Q: What is the target?

A: Integration host factor, a bacterial protein that bends DNA.

Q: Here is the target sequence: MNKIEFAKRIATRLSISQREALTFIGTYENILADALIDEGMMVSQGFGTFTLWSQSERPGRNPKTGIPVTIPSRNSVKFKPGKGLLEYLNSKGKRKD

And here is the starting minibinder: SKRKLSKRTRRRLLARLAKAQAFIQQNAGGDGDDDDLIIMFLRHMVDVILKYLKKLEEEEEES

Predicted complex (target, then binder):
Amino acid sequence: MNKIEFAKRIATRLSISQREALTFIGTYENILADALIDEGMMVSQGFGTFTLWSQSERPGRNPKTGIPVTIPSRNSVKFKPGKGLLEYLNSKGKRKD
Amino acid sequence: SKRKLSKRTRRRLLARLAKAQAFIQQNAGGDGDDDDLIIMFLRHMVDVILKYLKKLEEEEEES
């Protein structure tokens, strides 16, 4: 399921346009990103925890030449699923034909 | 801080949150299909946005 398909499902459920659903999702994405940058994490009870994983600028080497280079700082994110999400996923594994 | 939402954008966001919360509340007993996962993720998105708005309110009050 991609973002467009997800937006269609949200739009149907909330009785809003697909454009409005895309805006809602985009707002969520921006807020999540800002929370990670500002606070280092975002906890969503029942769903999971997003944690900013920051790596500082550090010395390194070009793997092909061995010449010293500076590895720039970079950010990534880790997600740890919460109990509610895991229980949902495991209960659905026994489900309906 | 520097990424504050405009008052108009905030108001529109609150309206969308209200629709999402009403849907979640009306469908709390829905079982056995993709709607459960969509409801769970919608609840997650609402939670994230509500926490952000609460934080903005605290910054505005100062007291």

Where do they meet?

A: Two binder helices lie against a largely helical surface. The target offers a hydrophobic patch around F6, L14, F24, Y28 and I31, extending to F47, L85 and Y88, with charged R9, R13, E20 and E39 nearby. All structures and binding outcomes here are computed, not measured. Each candidate is compared with the template, the best design so far.

Q: What does the binder replacement D34->E do?

A: The predicted effect is neutral, so the template stays. Either acid forms a salt bridge with target R9. Binder L37 loses its backbone hydrogen bond to target Y88 at no evident cost.

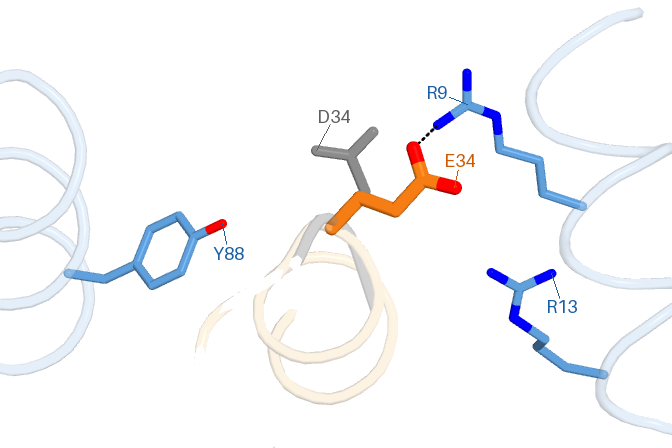
D34->E near target R9, R13 and Y88, with the old side chain gray, the new one orange and target residues blue. Here and below, any dashes link polar atoms that lie close in one sampled model; some don't hold up in repeat predictions, and the text doesn't count them.

Q: What about D33->S, L42->A, V48->L and K51->L together?

A: This candidate is a poorer predicted binder and is dropped. It cannot be placed reliably, so only the old contacts offer clues. Binder L42 rests on target L14 and F24, binder V48 meets target Y28, I31 and M42, and binder K51 hydrogen-bonds to the backbone of target V43. Binder D33 is peripheral. Lost packing or hydrogen bonding could be responsible, but no replacement is isolated.

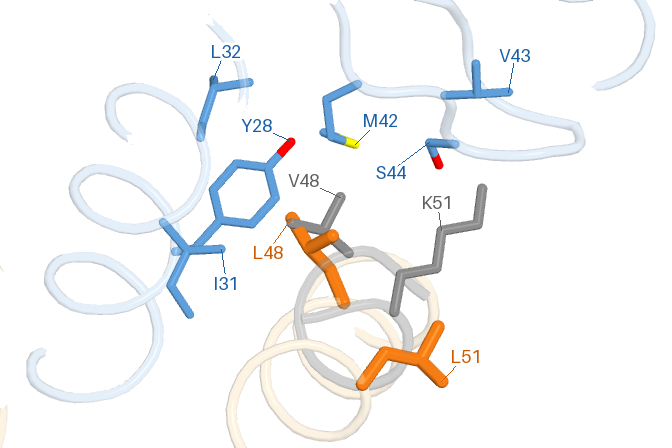
V48->L and K51->L beside target Y28, I31, M42 and V43.

Q: And L42->E alone?

A: The predicted effect is strongly negative, and leucine stays. No dependable bound arrangement emerges. Glutamate probably suits this spot badly because the hydrophobic target L14 and F24 cannot compensate for burying its charge.

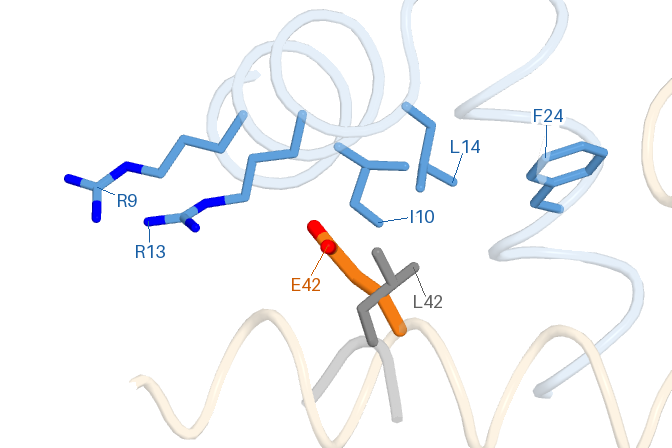
L42->E among target I10, L14 and F24.

Q: How does M40->Q fare?

A: It is predicted to diminish binding and is set aside. The methionine, on the second helix, nestles against target F47, L85 and Y88. Glutamine is similar in length but polar, a likely mismatch there, though its placement is uncertain.

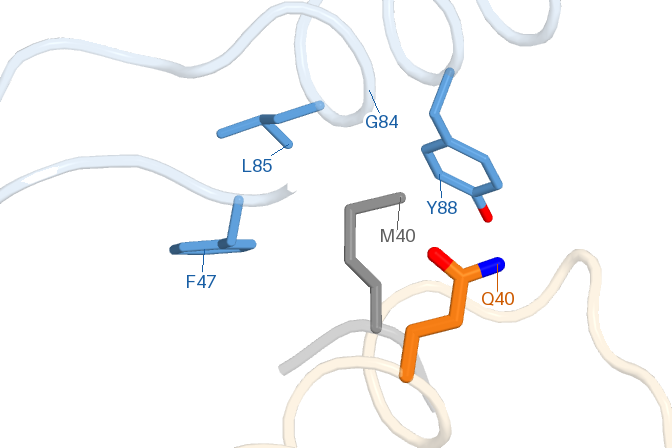
M40->Q facing target F47, L85 and Y88.

Q: What happens with R16->T?

A: It gives a better predicted binder, which becomes the template. On the first helix, arginine contacts target F24 and forms a salt bridge with target E20, while threonine keeps only the F24 contact. That salt bridge appears dispensable, but the contacts do not explain the gain.

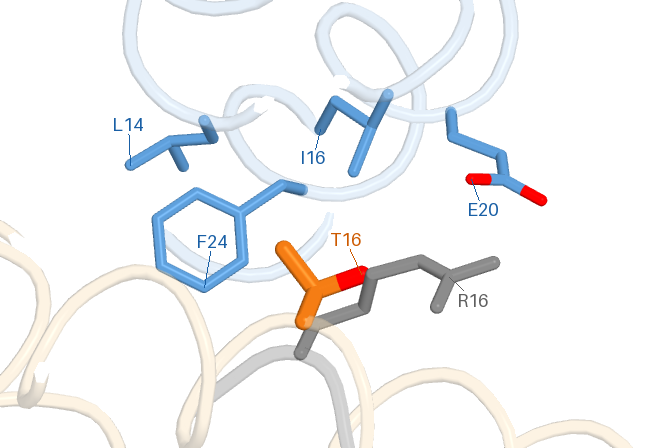
R16->T near target E20 and F24.

Q: Suppose R3->N, L17->K, F23->W and I49->V are combined?

A: The predicted effect is negative, so none is kept. Binder K17 loses leucine's contact with target F24, and the shorter V49 no longer reaches target I31. Binder W23 still lies against target R13 and L14, while binder N3 finds no lasting partner. Thinner hydrophobic coverage may outweigh new first-helix contacts with target E20 and T23.

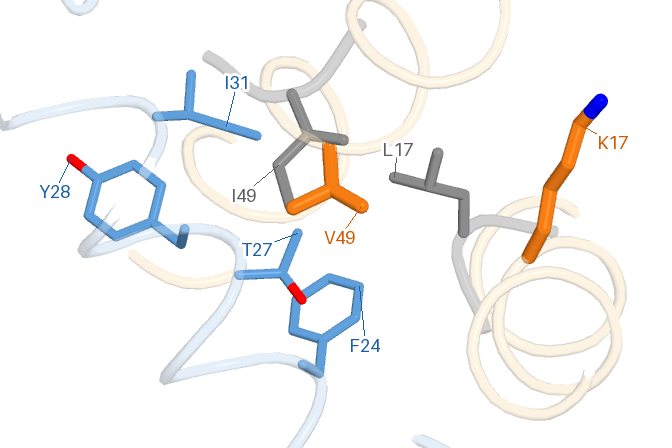
I49->V and L17->K beside target F24, Y28 and I31.

Q: What does R3->Y do?

A: It is predicted to boost binding and joins the template. In this binder loop, arginine only grazes target N30. Tyrosine lies against target N30, I31 and D34, with a backbone hydrogen bond to that aspartate. The ring plausibly extends the packed interface.

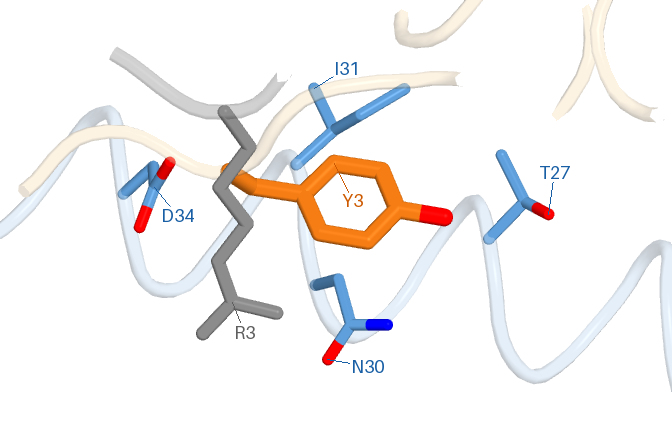
R3->Y alongside target N30, I31 and D34.

Q: How about R12->G, L37->M, M40->F and M45->L?

A: Predicted binding is about the same, and the template stands. Binder F40 adds target F47 and G84 to its neighbors, whereas binder L45 loses target I25 but keeps F6, F24 and Y28. Binder M37 stays on target Y88, and position 12 contributes little contact either way. Some contacts shift elsewhere, so gains and losses may cancel.

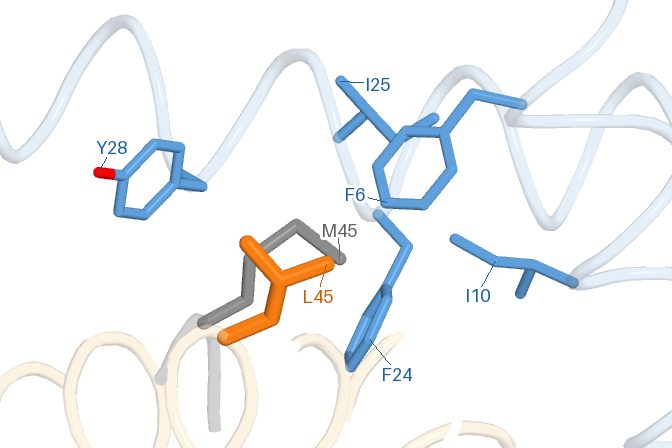
M45->L among target F6, F24, I25 and Y28.

Q: And L37->M by itself?

A: The predicted effect is neutral, so leucine remains. Methionine keeps the contact with target Y88, adds a backbone hydrogen bond to it and reaches target L85. Extra contacts need not make a better predicted binder.

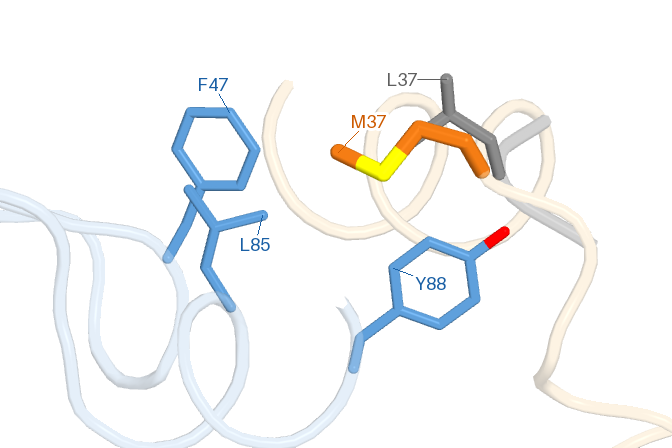
L37->M near target L85 and Y88.

Q: What comes of H44->P?

A: The predicted effect is positive, and proline is carried forward. Histidine hydrogen-bonds to target Y28 and S44 and touches F47 and F50, while proline retains only F47. Elsewhere, binder K19 gains a hydrogen bond to the backbone of target S15, and binder D34 a salt bridge with target R13, although other contacts disappear. Proline often distorts a helix and might reseat this one, but the contacts leave the cause unclear.

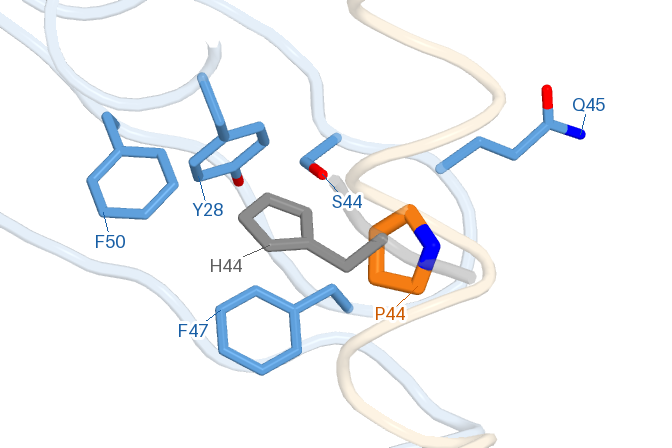
H44->P beside target Y28, S44, F47 and F50.

Q: What of K19->E, F23->Y, F41->V and V48->L?

A: They make a poorer predicted binder and are discarded. Binder V41 keeps target F6 but loses F47, and binder E19 lacks lysine's hydrogen bond to target S15. Binder D34 also loses its salt bridges. Binder Y23 adds a hydrogen bond to target R13 and binder L48 reaches target L32, apparently without making up the difference.

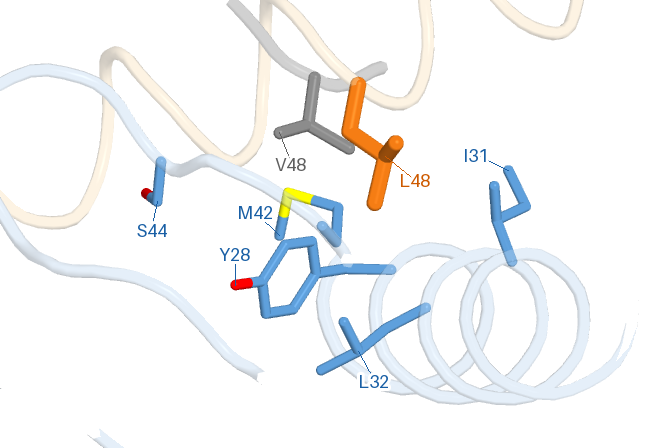
V48->L among target Y28, I31, L32 and M42.

Q: And K2->E, K19->S, D33->N and Y52->L?

A: This candidate is a far poorer predicted binder, so the template holds. Binder S19 loses the hydrogen bond to target S15 and only brushes I16. Salt bridges vanish between binder position 33 and target R95, and between binder D34 and target R9 and R13. Binder L52 keeps target I31, while binder E2 has no stable partner. The lost polar links may matter, but the blame cannot be divided.

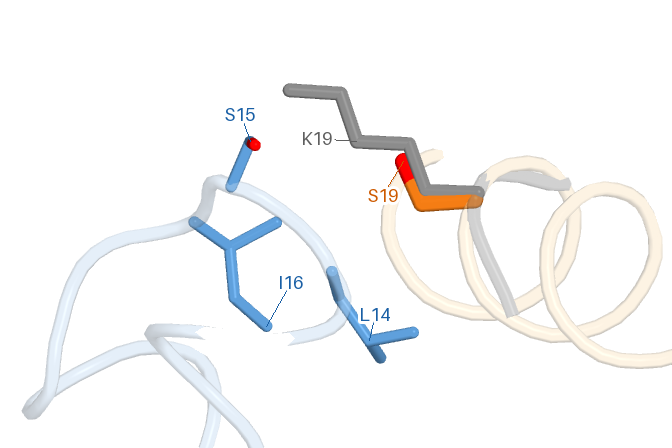
K19->S near target L14, S15 and I16.

Q: What does D34->E do on the present template?

A: Predicted binding is again essentially unchanged, and aspartate stays. Both acids pair with target R9 and R13, and glutamate also leans on R9. Side-chain length seems to matter little here.

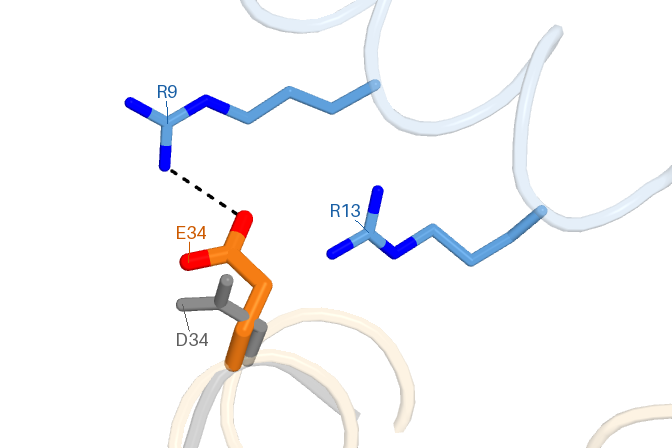
D34->E facing target R9 and R13.

Q: What if D34->E comes with K2->E, D33->N and M45->I?

A: The set is predicted to diminish binding and is not adopted. Binder E34 keeps its salt bridges and E2 remains marginal, but N33 loses the bridge to target R95. Binder I45 holds target F24 and Y28 while losing F6 and I25. Isoleucine's branching near the backbone may limit its reach, though the charge changes could also contribute.

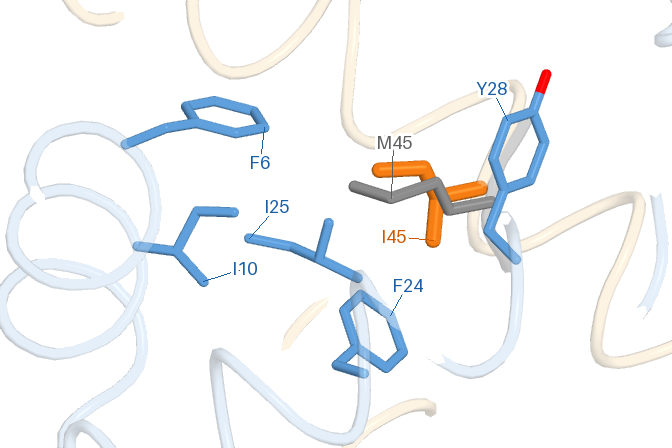
M45->I beside target F6, F24, I25 and Y28.

Q: How does Y3->F compare?

A: It is a comparable predicted binder, and tyrosine is retained. Phenylalanine rests on target T27 and N30 rather than N30, I31 and D34, and makes a backbone hydrogen bond to target D34. This suggests that the ring matters more than the hydroxyl.

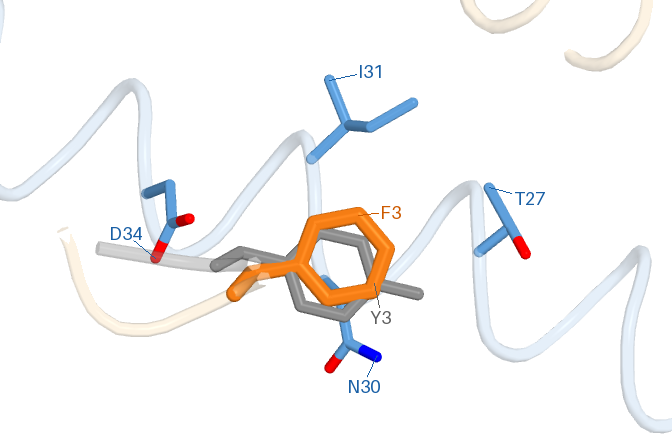
Y3->F alongside target T27, N30, I31 and D34.

Q: What about T9->Q, F23->W, F41->M and M45->L?

A: Together they are predicted to boost binding, and all enter the template. Binder M41 keeps target F6 and trades F47 for M1. Binder W23 sets a larger ring against target R13 and L14, binder L45 preserves methionine's contacts, and binder Q9 makes no persistent contact. Binder K55 also regains its salt bridge with target E39. A better hydrophobic fit is plausible, but no single replacement earns the credit.

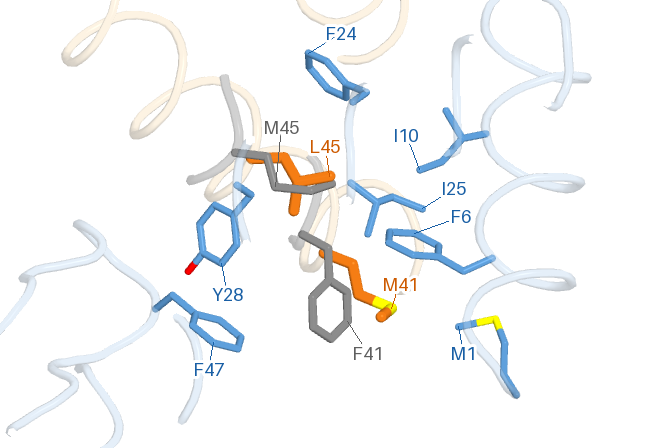
M45->L and F41->M among target M1, F6, F24, Y28 and F47.

Q: What follows from L13->E, K19->R, D35->N and K51->Y?

A: The predicted effect is negative, leaving the template as it is. Binder E13 still touches target T27 but brings a charge against F24. Binder N35 has a hydrogen bond to target R13 in place of a salt bridge, and binder R19 leaves target I16 to bond with the backbone of L14. Any of these might offset binder Y51's new contacts with target E39 and M42.

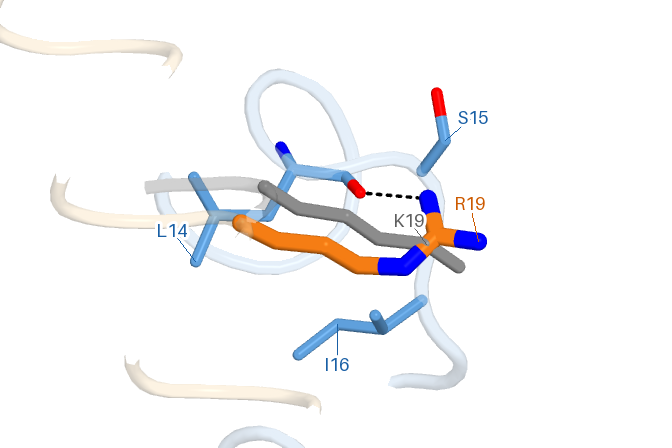
K19->R near target L14, S15 and I16.

Q: And L45->N?

A: That gives a poorer predicted binder, so leucine stays. Asparagine still meets target F24 and Y28 but loses F6 and I25. Its polar amide probably fits this hydrophobic hollow poorly.

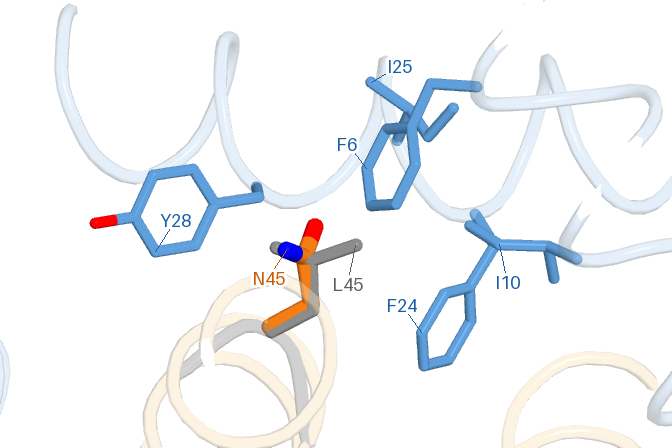
L45->N among target F6, F24, I25 and Y28.

Q: How do K19->N, A20->I, V48->L and I49->R fare?

A: They are predicted to diminish binding sharply and are rejected. The modelled placement is too uncertain to read. In the template, binder K19 and A20 touch target I16 and L14 respectively, while binder V48 and I49 both meet target Y28, with I49 also against target F24 and T27. Arginine could bury a charge there, and the larger residues at 20 and 48 could crowd the interface.

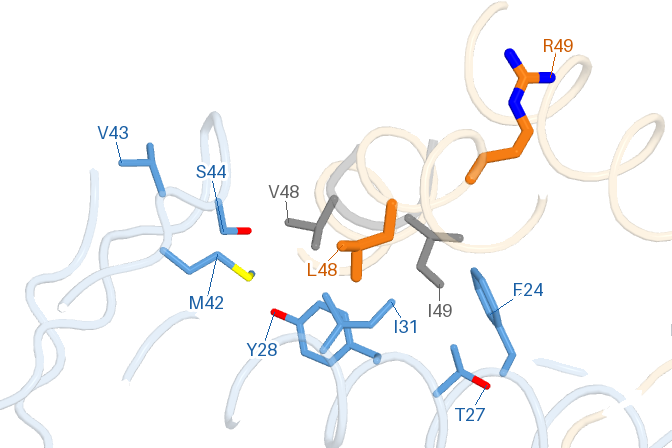
V48->L and I49->R facing target F24, Y28, I31 and M42.

Q: Which design is best overall?

A: The template carrying R3->Y, T9->Q, R16->T, F23->W, F41->M, H44->P and M45->L. It is a far better predicted binder than the start, with a confidently modelled interface.

Its sequence is: SKYKLSKRQRRRLLATLAKAQAWIQQNAGGDGDDDDLIIMMLRPLVDVILKYLKKLEEEEEES

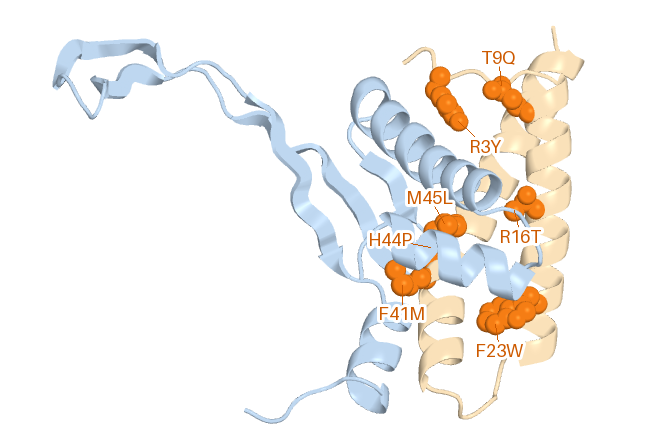
The whole final complex, with the target pale blue, the binder pale orange and side chains that differ from the start as orange spheres.

Q: What does this target want from a binder?

A: The predictions favor a hydrophobic face on the second helix. Binder M41, L42, L45, V48 and I49 cover the target patch around F6, F24, Y28 and I31, while binder L37 and M40 cover the region around target Y88. Leucine or methionine suits position 45, where both reach target F6.

They also favor an aromatic ring at binder position 3, threonine over arginine at 16, and proline over histidine at 44, though the last two lack a clear explanation. Binder W23 and M41 are supported only as part of a group. At the rim, the favored design keeps acidic side chains near target R9 and R13 and a lysine near target E39.

The clearest things to avoid are charged or polar replacements at binder positions 40, 42 and 45, above all glutamate at 42. Charges at 13, 17 or 49 and leucine at 48 appear only in poorer predicted binders, but always alongside other replacements, so those warnings are less certain.